The target is an acyl dehydratase from Rhodospirillales, with this sequence: MTHYLEDLVPGRVFSSPSYEVTVDDIKGFAAAWDPQHFHLDEVSAKDSFFAGLAASGWHTAAATMRLMVTSELNLPLGIIGSGLESLKWHRPVRPGDVLSLRIEVVETREMRSKPGLGLARFRVETLDAERLAVQTLETQLVVPSRAGAGQAAAK

The starting design is a 65-residue minibinder: HSEEDLEDAEEREEVREMVRSQLMATRWFIKLTEAMGGGEENQAILAKLKRQEKALEALYAELSQ

The predicted pose of the binder on its target:
Amino acid sequence: MTHYLEDLVPGRVFSSPSYEVTVDDIKGFAAAWDPQHFHLDEVSAKDSFFAGLAASGWHTAAATMRLMVTSELNLPLGIIGSGLESLKWHRPVRPGDVLSLRIEVVETREMRSKPGLGLARFRVETLDAERLAVQTLETQLVVPSRAGAGQAAAK
Amino acid sequence: HSEEDLEDAEEREEVREMVRSQLMATRWFIKLTEAMGGGEENQAILAKLKRQEKALEALYAELSQ
């Protein structure tokens, strides 16, 4: 189901599938993108700030983007944001953590200069199995209105 | 031109920049998804992302005229 600006009422919540974080995923991501010992080696990670093997925060952010893309929220221009206003990591993500999203519409506005386009702001919580946030972020996306996308949607 | 025309131009430039940024972020995520390898789910995600990339490209071009 495709969502348009009119469907994005402030306070509306969308959900995502789940993603289980594995040791192999953690080490694979870190080897390519964030090769720090506490993301690569269980033994040395125990003596680190993380007190055990932890996923890179950037791994959690990338997984969040994949979970957003596969979420209930389906936007015509996609859901991958142009920037993050308050990306925060609240606790280490460990092997065996199961992540999913709570995506809340914060606000919307229409463009004055181009009818049929608007902006939507979302708060995205990346939640563990106990539904506690391991990461939060806000992002703003360009979203067509149903009227403005009527011809494009028919294609 | 009026003060409203100037405000409209500033709004249009702001949104054009956001669309460009969304396009770049979408292209980055396509590359990341491709690097994760094959699989039926990854191919479906890639197809969706590429359709969205095309829509963002078209909108960016429109806003850049």

Every structure and every change in binding described here is a computational prediction, and none has been measured.

We begin with E11D and T26S, both in the binder's first helix. Glu11 forms a salt bridge with the target's Arg109, rests against its Met111 and Arg112, and hydrogen-bonds to its loop at Arg112 and Ser113. Thr26 only grazes the target's Ile80. The pair is predicted to weaken binding, so the start remains the running best. Asp11 keeps the loop hydrogen bonds but loses Arg109 and Met111, probably because it is one carbon shorter. Ser26 stays marginal.

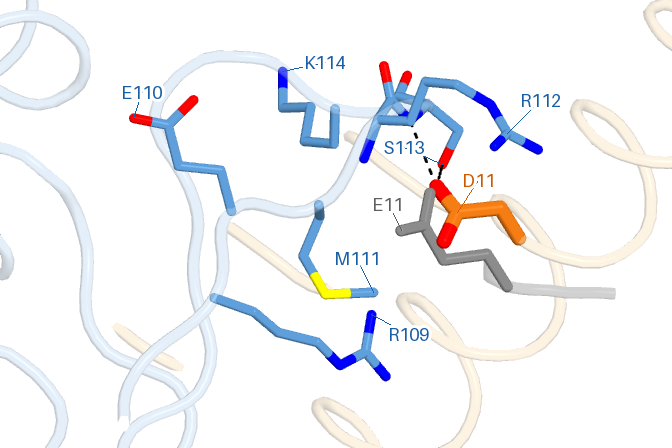
E11D is shown with the old side chain in gray, the new one in orange, and target residues Arg109 through Lys114 in blue. Each close-up shows one of several predicted models, with close polar atoms joined by dashes; the text counts only contacts that most of the models share.

Next come A25V in the first helix and L56F in the second. Ala25 brushes the target's Ile80 and Gly81, while Leu56 lies against its Leu77. This variant is predicted to bind far more weakly. It has no reliable placement on the target, leaving no new contacts to inspect. Both swaps add bulk beside a target loop, so either could cause crowding.

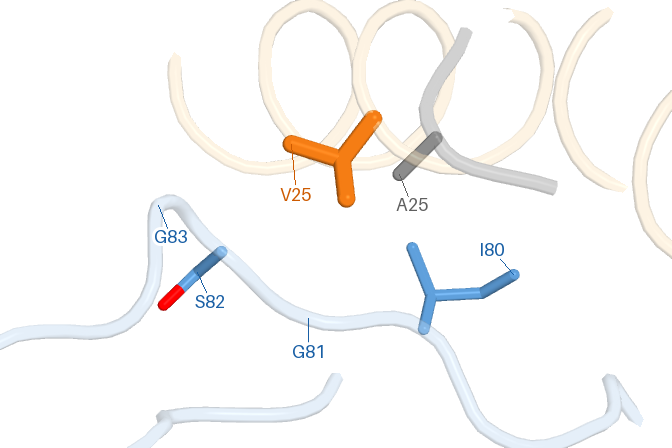
A25V appears beside target residues Ile80 through Gly83.

Now L56F is paired with E7D, which shortens a binder glutamate that forms a salt bridge with the target's Arg112. The modelled interaction gets much weaker, again without a dependable bound structure. Suspicion falls on the shared phenylalanine, although it has not been tried alone.

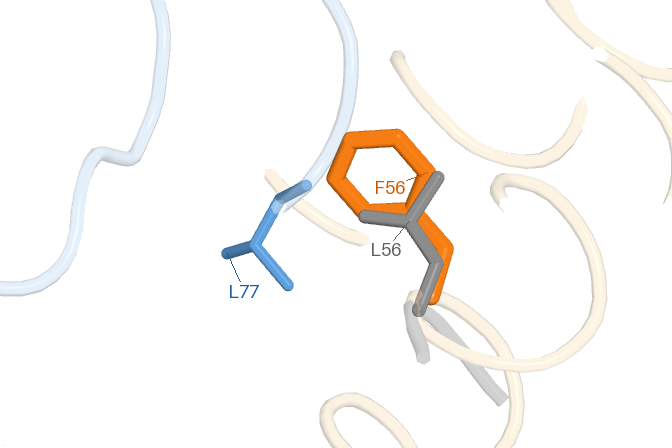
L56F is drawn with the target's Leu77.

Consider Q22M with Q52N. The binder's Gln22 contacts the target strand at Leu141 and Val142 and hydrogen-bonds to the latter's backbone. On the second helix, Gln52 meets the target's Leu77 and Gly78. The combination is expected to enhance affinity, and both swaps are carried forward in the new running best. Met22 gives up the hydrogen bond but keeps the strand contacts and adds the target's Gly81 and Ser82, while Asn52 keeps the same partners. A flexible, nonpolar chain may fill the space between strand and loop better, though the credit belongs to the pair.

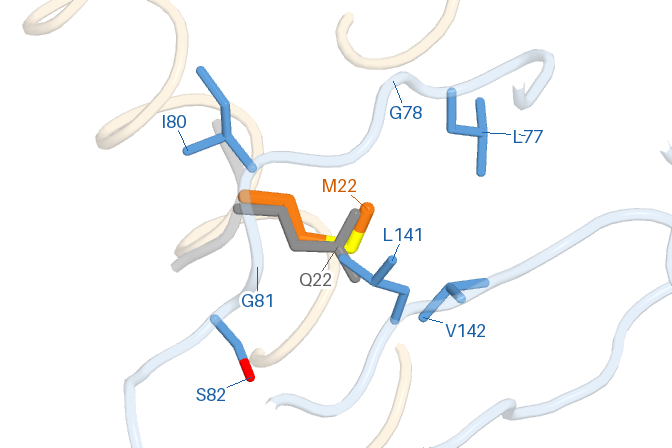
Q22M sits among target residues including Gly81, Ser82, Leu141 and Val142.

On that background we have N42S and L56F. The binder's Asn42 hydrogen-bonds to the target's Arg66, and Leu56 still leans on the target's Leu77. The change is computed to be strongly unfavorable, and no convincing complex emerges. Serine may be too short for the hydrogen bond, but the simpler reading is that a rigid ring fits poorly at position 56.

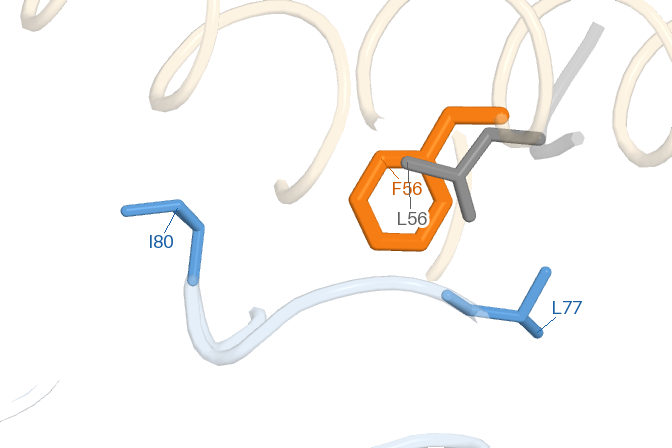
L56F is seen with the target's Leu77 and Ile80.

The next variant combines R12N and K48Y. Arg12 lightly touches the target's Met111 and Ser113, and Lys48, in the second helix, hydrogen-bonds to the backbone of the target's Val69. These swaps are expected to reduce affinity. Tyr48 rests on Val69 and hydrogen-bonds to the target's Asn74 instead, while Asn12 remains peripheral. Elsewhere, the binder's Glu62 loses its salt bridge to the target's Lys114. The new contacts apparently do not repay these losses.

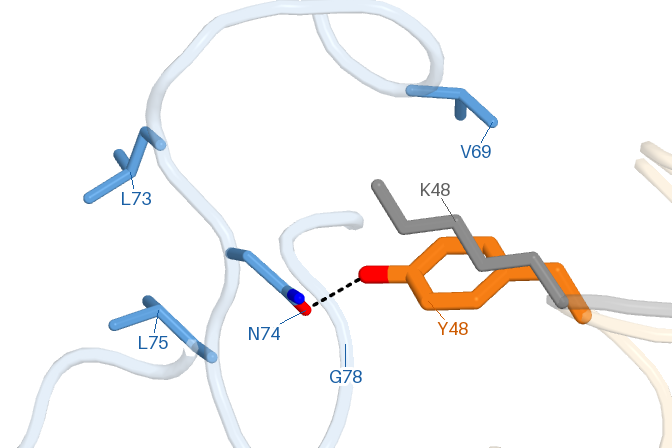
K48Y is shown near target residues including Val69 and Asn74.

What about T26R with F29W? Thr26 sits at the edge of the target's Ile80, and Phe29 nestles against its Met65, Arg66 and Ile80, where a helix and a loop meet. The predicted binding is far weaker, with no trustworthy arrangement of the partners. Two enlarged side chains about a helical turn apart may overfill this region, and the arginine also brings charge near nonpolar surface.

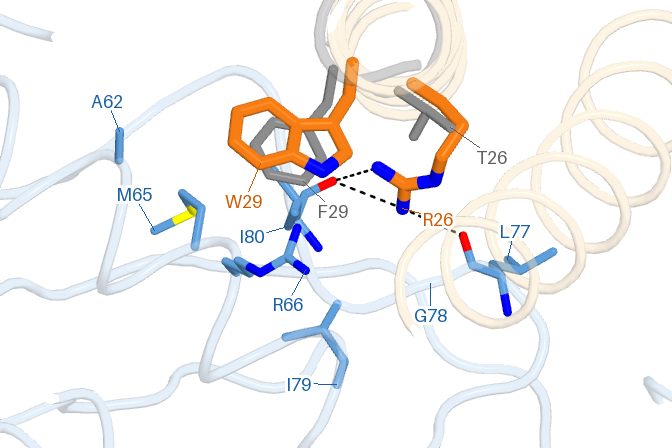
F29W and T26R appear with target residues including Met65, Arg66 and Ile80.

E11L and E62L replace two binder glutamates with leucine. Glu11 holds the target's Arg109 and the adjoining loop, and Glu62 pairs with its Lys114. The modelled interaction gets weaker. Leu11 lies against the target's Arg109, Glu110, Met111 and Leu119, and Leu62 against its Pro115, but the glutamates' salt bridges and hydrogen bonds are gone. The binder also shifts, with its Asp5 replacing Glu7 as a partner of the target's Arg112. Nonpolar contact seems a poor substitute for charge pairing along this basic stretch.

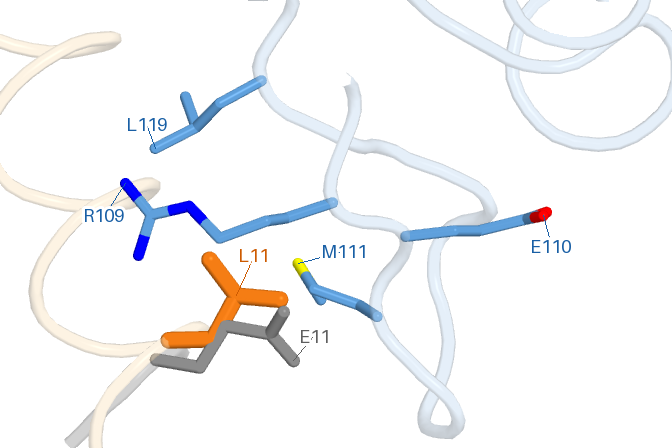
E11L is shown with the target's Arg109, Glu110, Met111 and Leu119, with the old binder laid onto the new pose.

Another pair is E11P and E41Y. Glu11 has the same network around the target's Arg109, while Glu41, in the second helix, forms a salt bridge with the target's Arg66. This is predicted to weaken binding greatly. Pro11 scarcely reaches the target's Ser113, and Tyr41 trades the salt bridge for packing against the target's Arg66 and Thr70. The binder's Val15 and Met18 also lose some strand contact. Proline removes the carboxylate and probably distorts the helix too.

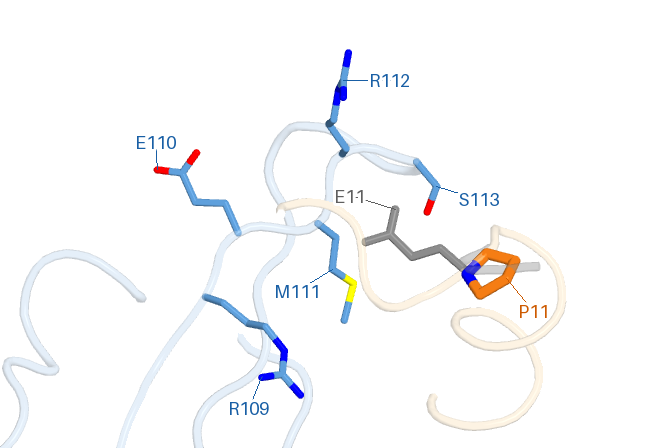
E11P faces target residues Arg109 through Ser113.

M22Q restores the original glutamine and comes with F29Q. Met22 spans the target's Gly81, Ser82, Leu141 and Val142, and Phe29 covers its Met65, Arg66 and Ile80. The variant is predicted to bind much more weakly. Gln22 regains its backbone hydrogen bond but lets go of the loop, Gln29 keeps only Ile80, and the binder's Glu41 loses its salt bridge. Both sites plausibly prefer nonpolar bulk, though their shares cannot be separated.

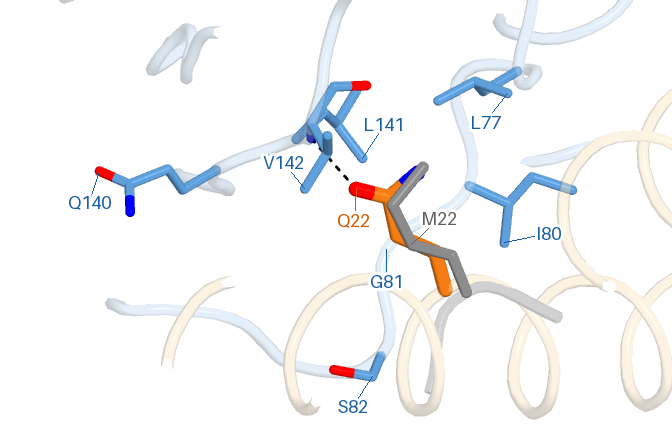
M22Q is drawn among target residues including Gly81, Ser82, Leu141 and Val142.

Now take D8Q and M18W, both in the first helix. Asp8 pairs with the target's Arg112 and touches its Ser113, while Met18 lies across the target strands at Leu119, Gln140 and Val142. The result is computed to be unfavorable. Gln8 loses the salt bridge. Trp18 keeps methionine's partners, but the binder's Val15 and Met22 lose the target's Val142 and Gly81, respectively, suggesting that the large ring displaces its neighbors.

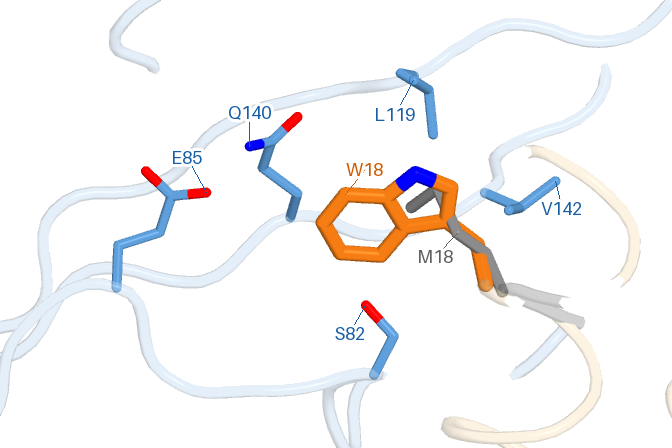
M18W appears with target residues including Leu119, Gln140 and Val142.

M18L changes that same methionine, alongside L49Y, where the binder's leucine rests on the target's Val69. A reduction in affinity is expected. Leu18 no longer reaches the target's Leu119, and Tyr49 adds its Ile80. Nearby contacts rearrange, with the binder's Phe29 and Ile45 both leaving the target's Arg66. Leucine's shorter reach or tyrosine's bulk could be responsible.

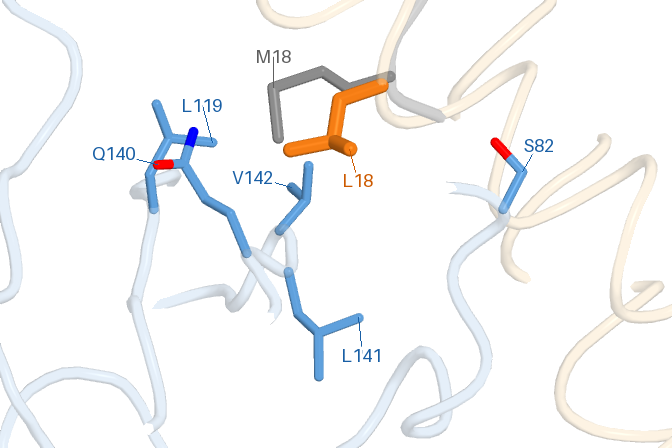
M18L is seen beside target residues including Leu119, Gln140 and Val142.

In the second helix, K48F and L56E replace the lysine that bonds to the backbone of the target's Val69 and the leucine that meets its Leu77. The modelled interaction becomes far weaker. Phe48 touches Val69 but cannot supply the hydrogen bond, and the binder's Ile45 takes over Leu49's contact there. Glu56 hardly meets Leu77, whose nonpolar side chain is probably a poor neighbor for a carboxylate.

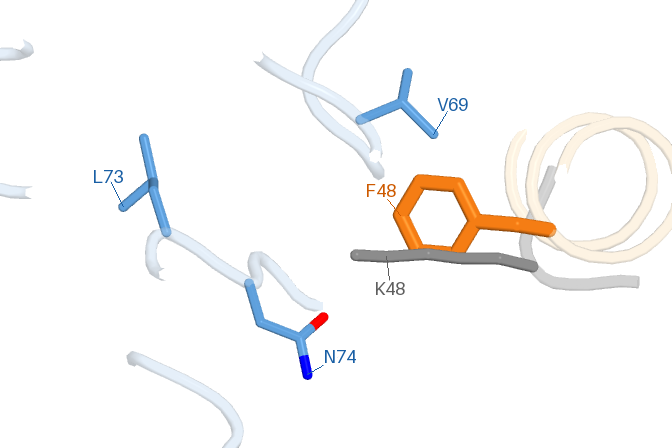
K48F is shown with the target's Val69, Leu73 and Asn74.

Then we have M22F and K48M. Met22 sits between the target's Gly81 loop and Val142 strand, and Lys48 supplies the backbone hydrogen bond just described. Together they are expected to reduce affinity sharply, and the binder finds no credible position. A stiff ring may not fit where methionine can bend, and Met48 lacks lysine's hydrogen-bond donor.

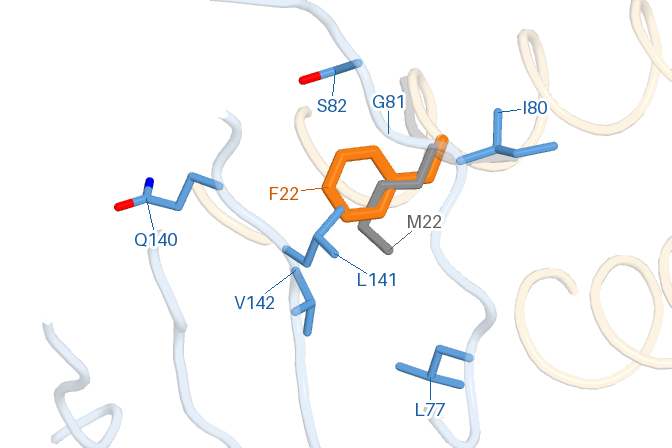
M22F lies among target residues including Gly81, Ser82, Leu141 and Val142.

E11Y and K48V alter both binder helices, at the glutamate that holds the target's Arg109 and the lysine that reaches its Val69. Much weaker binding is predicted. The complex is too uncertain to read contacts from, but removing polar attachments at two separate sites is a reasonable explanation.

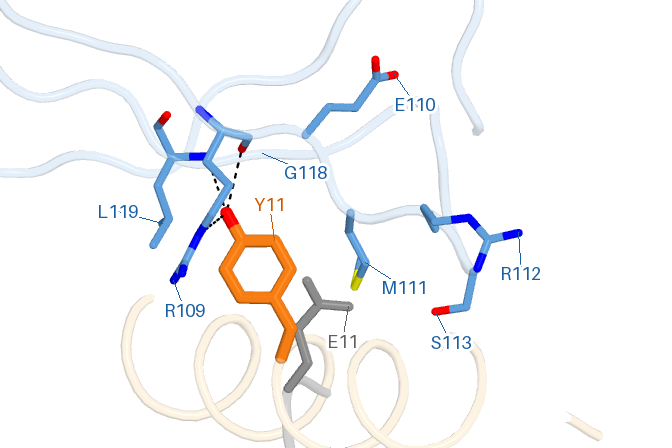
E11Y is drawn with target residues including Arg109, Met111, Arg112 and Ser113.

Here is I45E with L56F. The binder's Ile45 lies on the target helix at Arg66 and Thr70, and Leu56 on the target's Leu77. This pair is computed to be highly unfavorable, with no reliable binding geometry. Glu45 might have paired with Arg66, but it sacrifices a nonpolar side chain. L56F has now met this outcome with four different companions, which implicates it without isolating it.

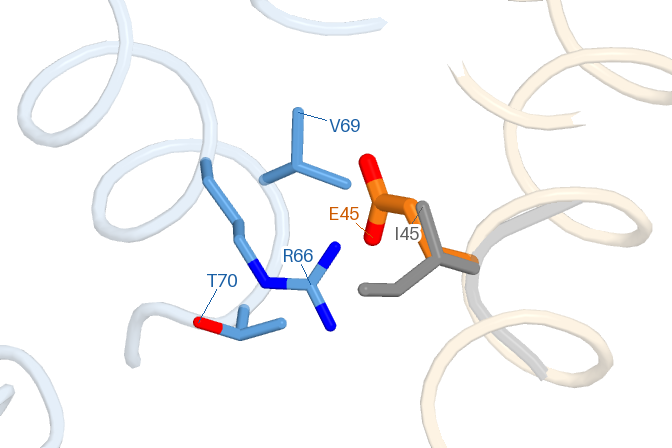
I45E is shown with the target's Arg66, Val69 and Thr70, with the variant laid onto the earlier design's pose.

Back in the first helix are E7H and S21P. Glu7 forms a salt bridge with the target's Arg112, and Ser21 touches its Ser82. The swaps are predicted to weaken binding severely. His7 only skims Arg112, while Pro21 still meets Ser82. The contacts alone hardly explain so large a drop. Proline, lacking a backbone amide hydrogen, may destabilize the middle of the helix.

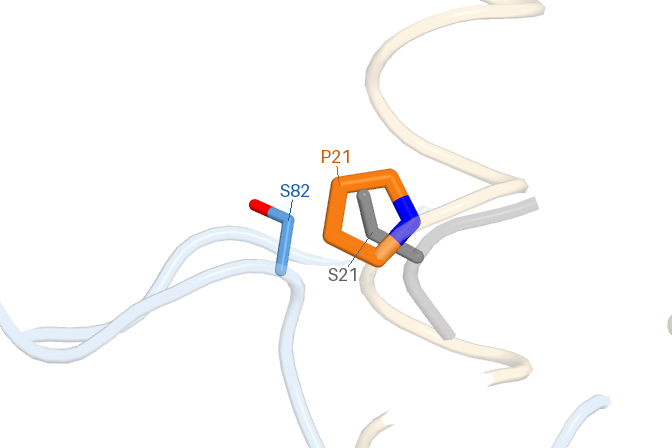
S21P appears next to the target's Ser82.

Now consider M18R and F29Y. Met18 covers the target's Leu119, Gln140 and Val142, and Phe29 its Met65, Arg66 and Ile80. Predicted affinity is essentially unchanged, and neither swap is kept. Arg18 loses Leu119 but gains a salt bridge to the target's Glu85 and a hydrogen bond to the Gln140 backbone. Tyr29 and the binder's Ile45 lose Arg66, and its Met22 loses the target's Gly81. Gains and losses may roughly cancel.

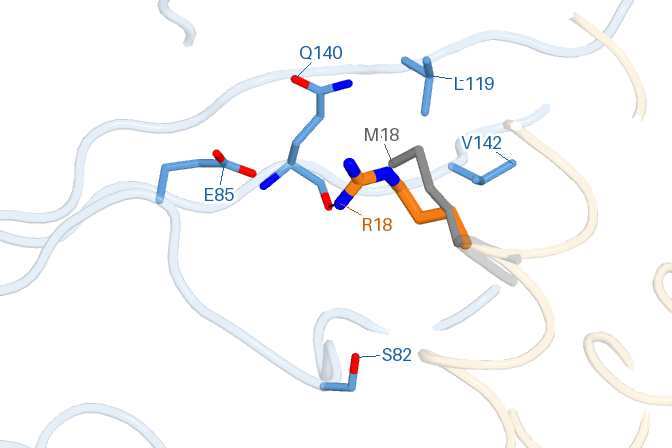
M18R is seen with target residues including Glu85, Gln140 and Val142.

A25N and T33I both lie in the first helix. Ala25 just brushes the target's Ile80 and Gly81, and Thr33 has no consistent target contact. This variant is predicted to bind more tightly and becomes the running best. Asn25 hydrogen-bonds to the target backbone at Gly81 and Ser82, while Ile33 only grazes the target's Arg66. A small amide satisfying exposed loop backbone is the likelier explanation, though Ile33 may contribute.

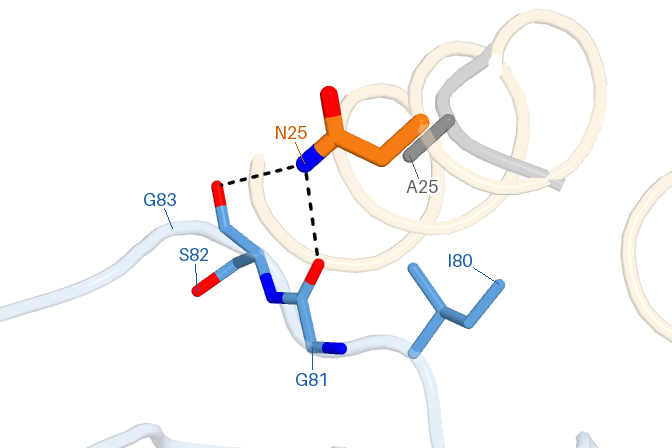
A25N is shown beside target residues Ile80 through Gly83.

That makes it the overall best. It carries Q22M, A25N, T33I and Q52N, and is predicted to bind far more tightly than the start. Its sequence is: HSEEDLEDAEEREEVREMVRSMLMNTRWFIKLIEAMGGGEENQAILAKLKRNEKALEALYAELSQ

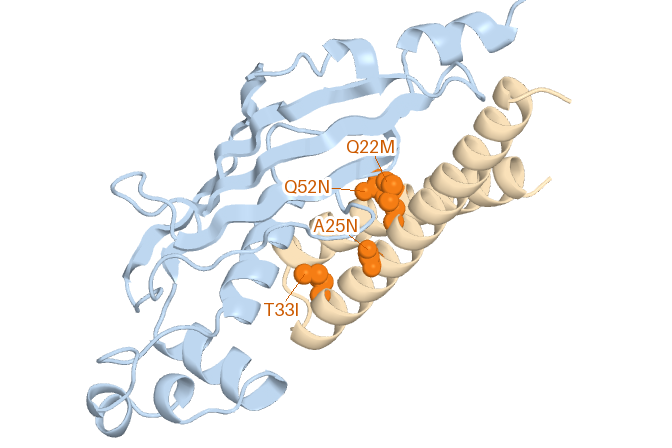
The whole final complex shows the target in pale blue and the binder in pale orange, with side chains that differ from the start as orange spheres.

So what does this target want? At the center of the interface, the predictions favor a flexible, nonpolar Met22 between the target's Gly81 loop and Val142 strand, and a small amide, Asn25, bonding to that loop's backbone. These arrive with Asn52 and Ile33, respectively, so neither earns sole credit. Around them, the binder's Met18 covers the target strands, Phe29 meets the target's Met65 and Ile80, and Ile45, Leu49 and Leu56 supply aliphatic contact from the second helix. Arginine at 18 and tyrosine at 29 are tolerated together.

At the edges, the predictions favor acidic binder residues facing the target's basic ones: a full-length Glu11 for Arg109, Asp8 for Arg112, Glu41 for Arg66 and Glu62 for Lys114. They also favor keeping the binder's Lys48 as a donor to the target backbone. Judging from paired swaps, they disfavor stripping those polar contacts, putting proline in the first helix, making positions 29, 45 or 56 strongly polar, and adding bulky rings at 18, 22, 49 and especially 56.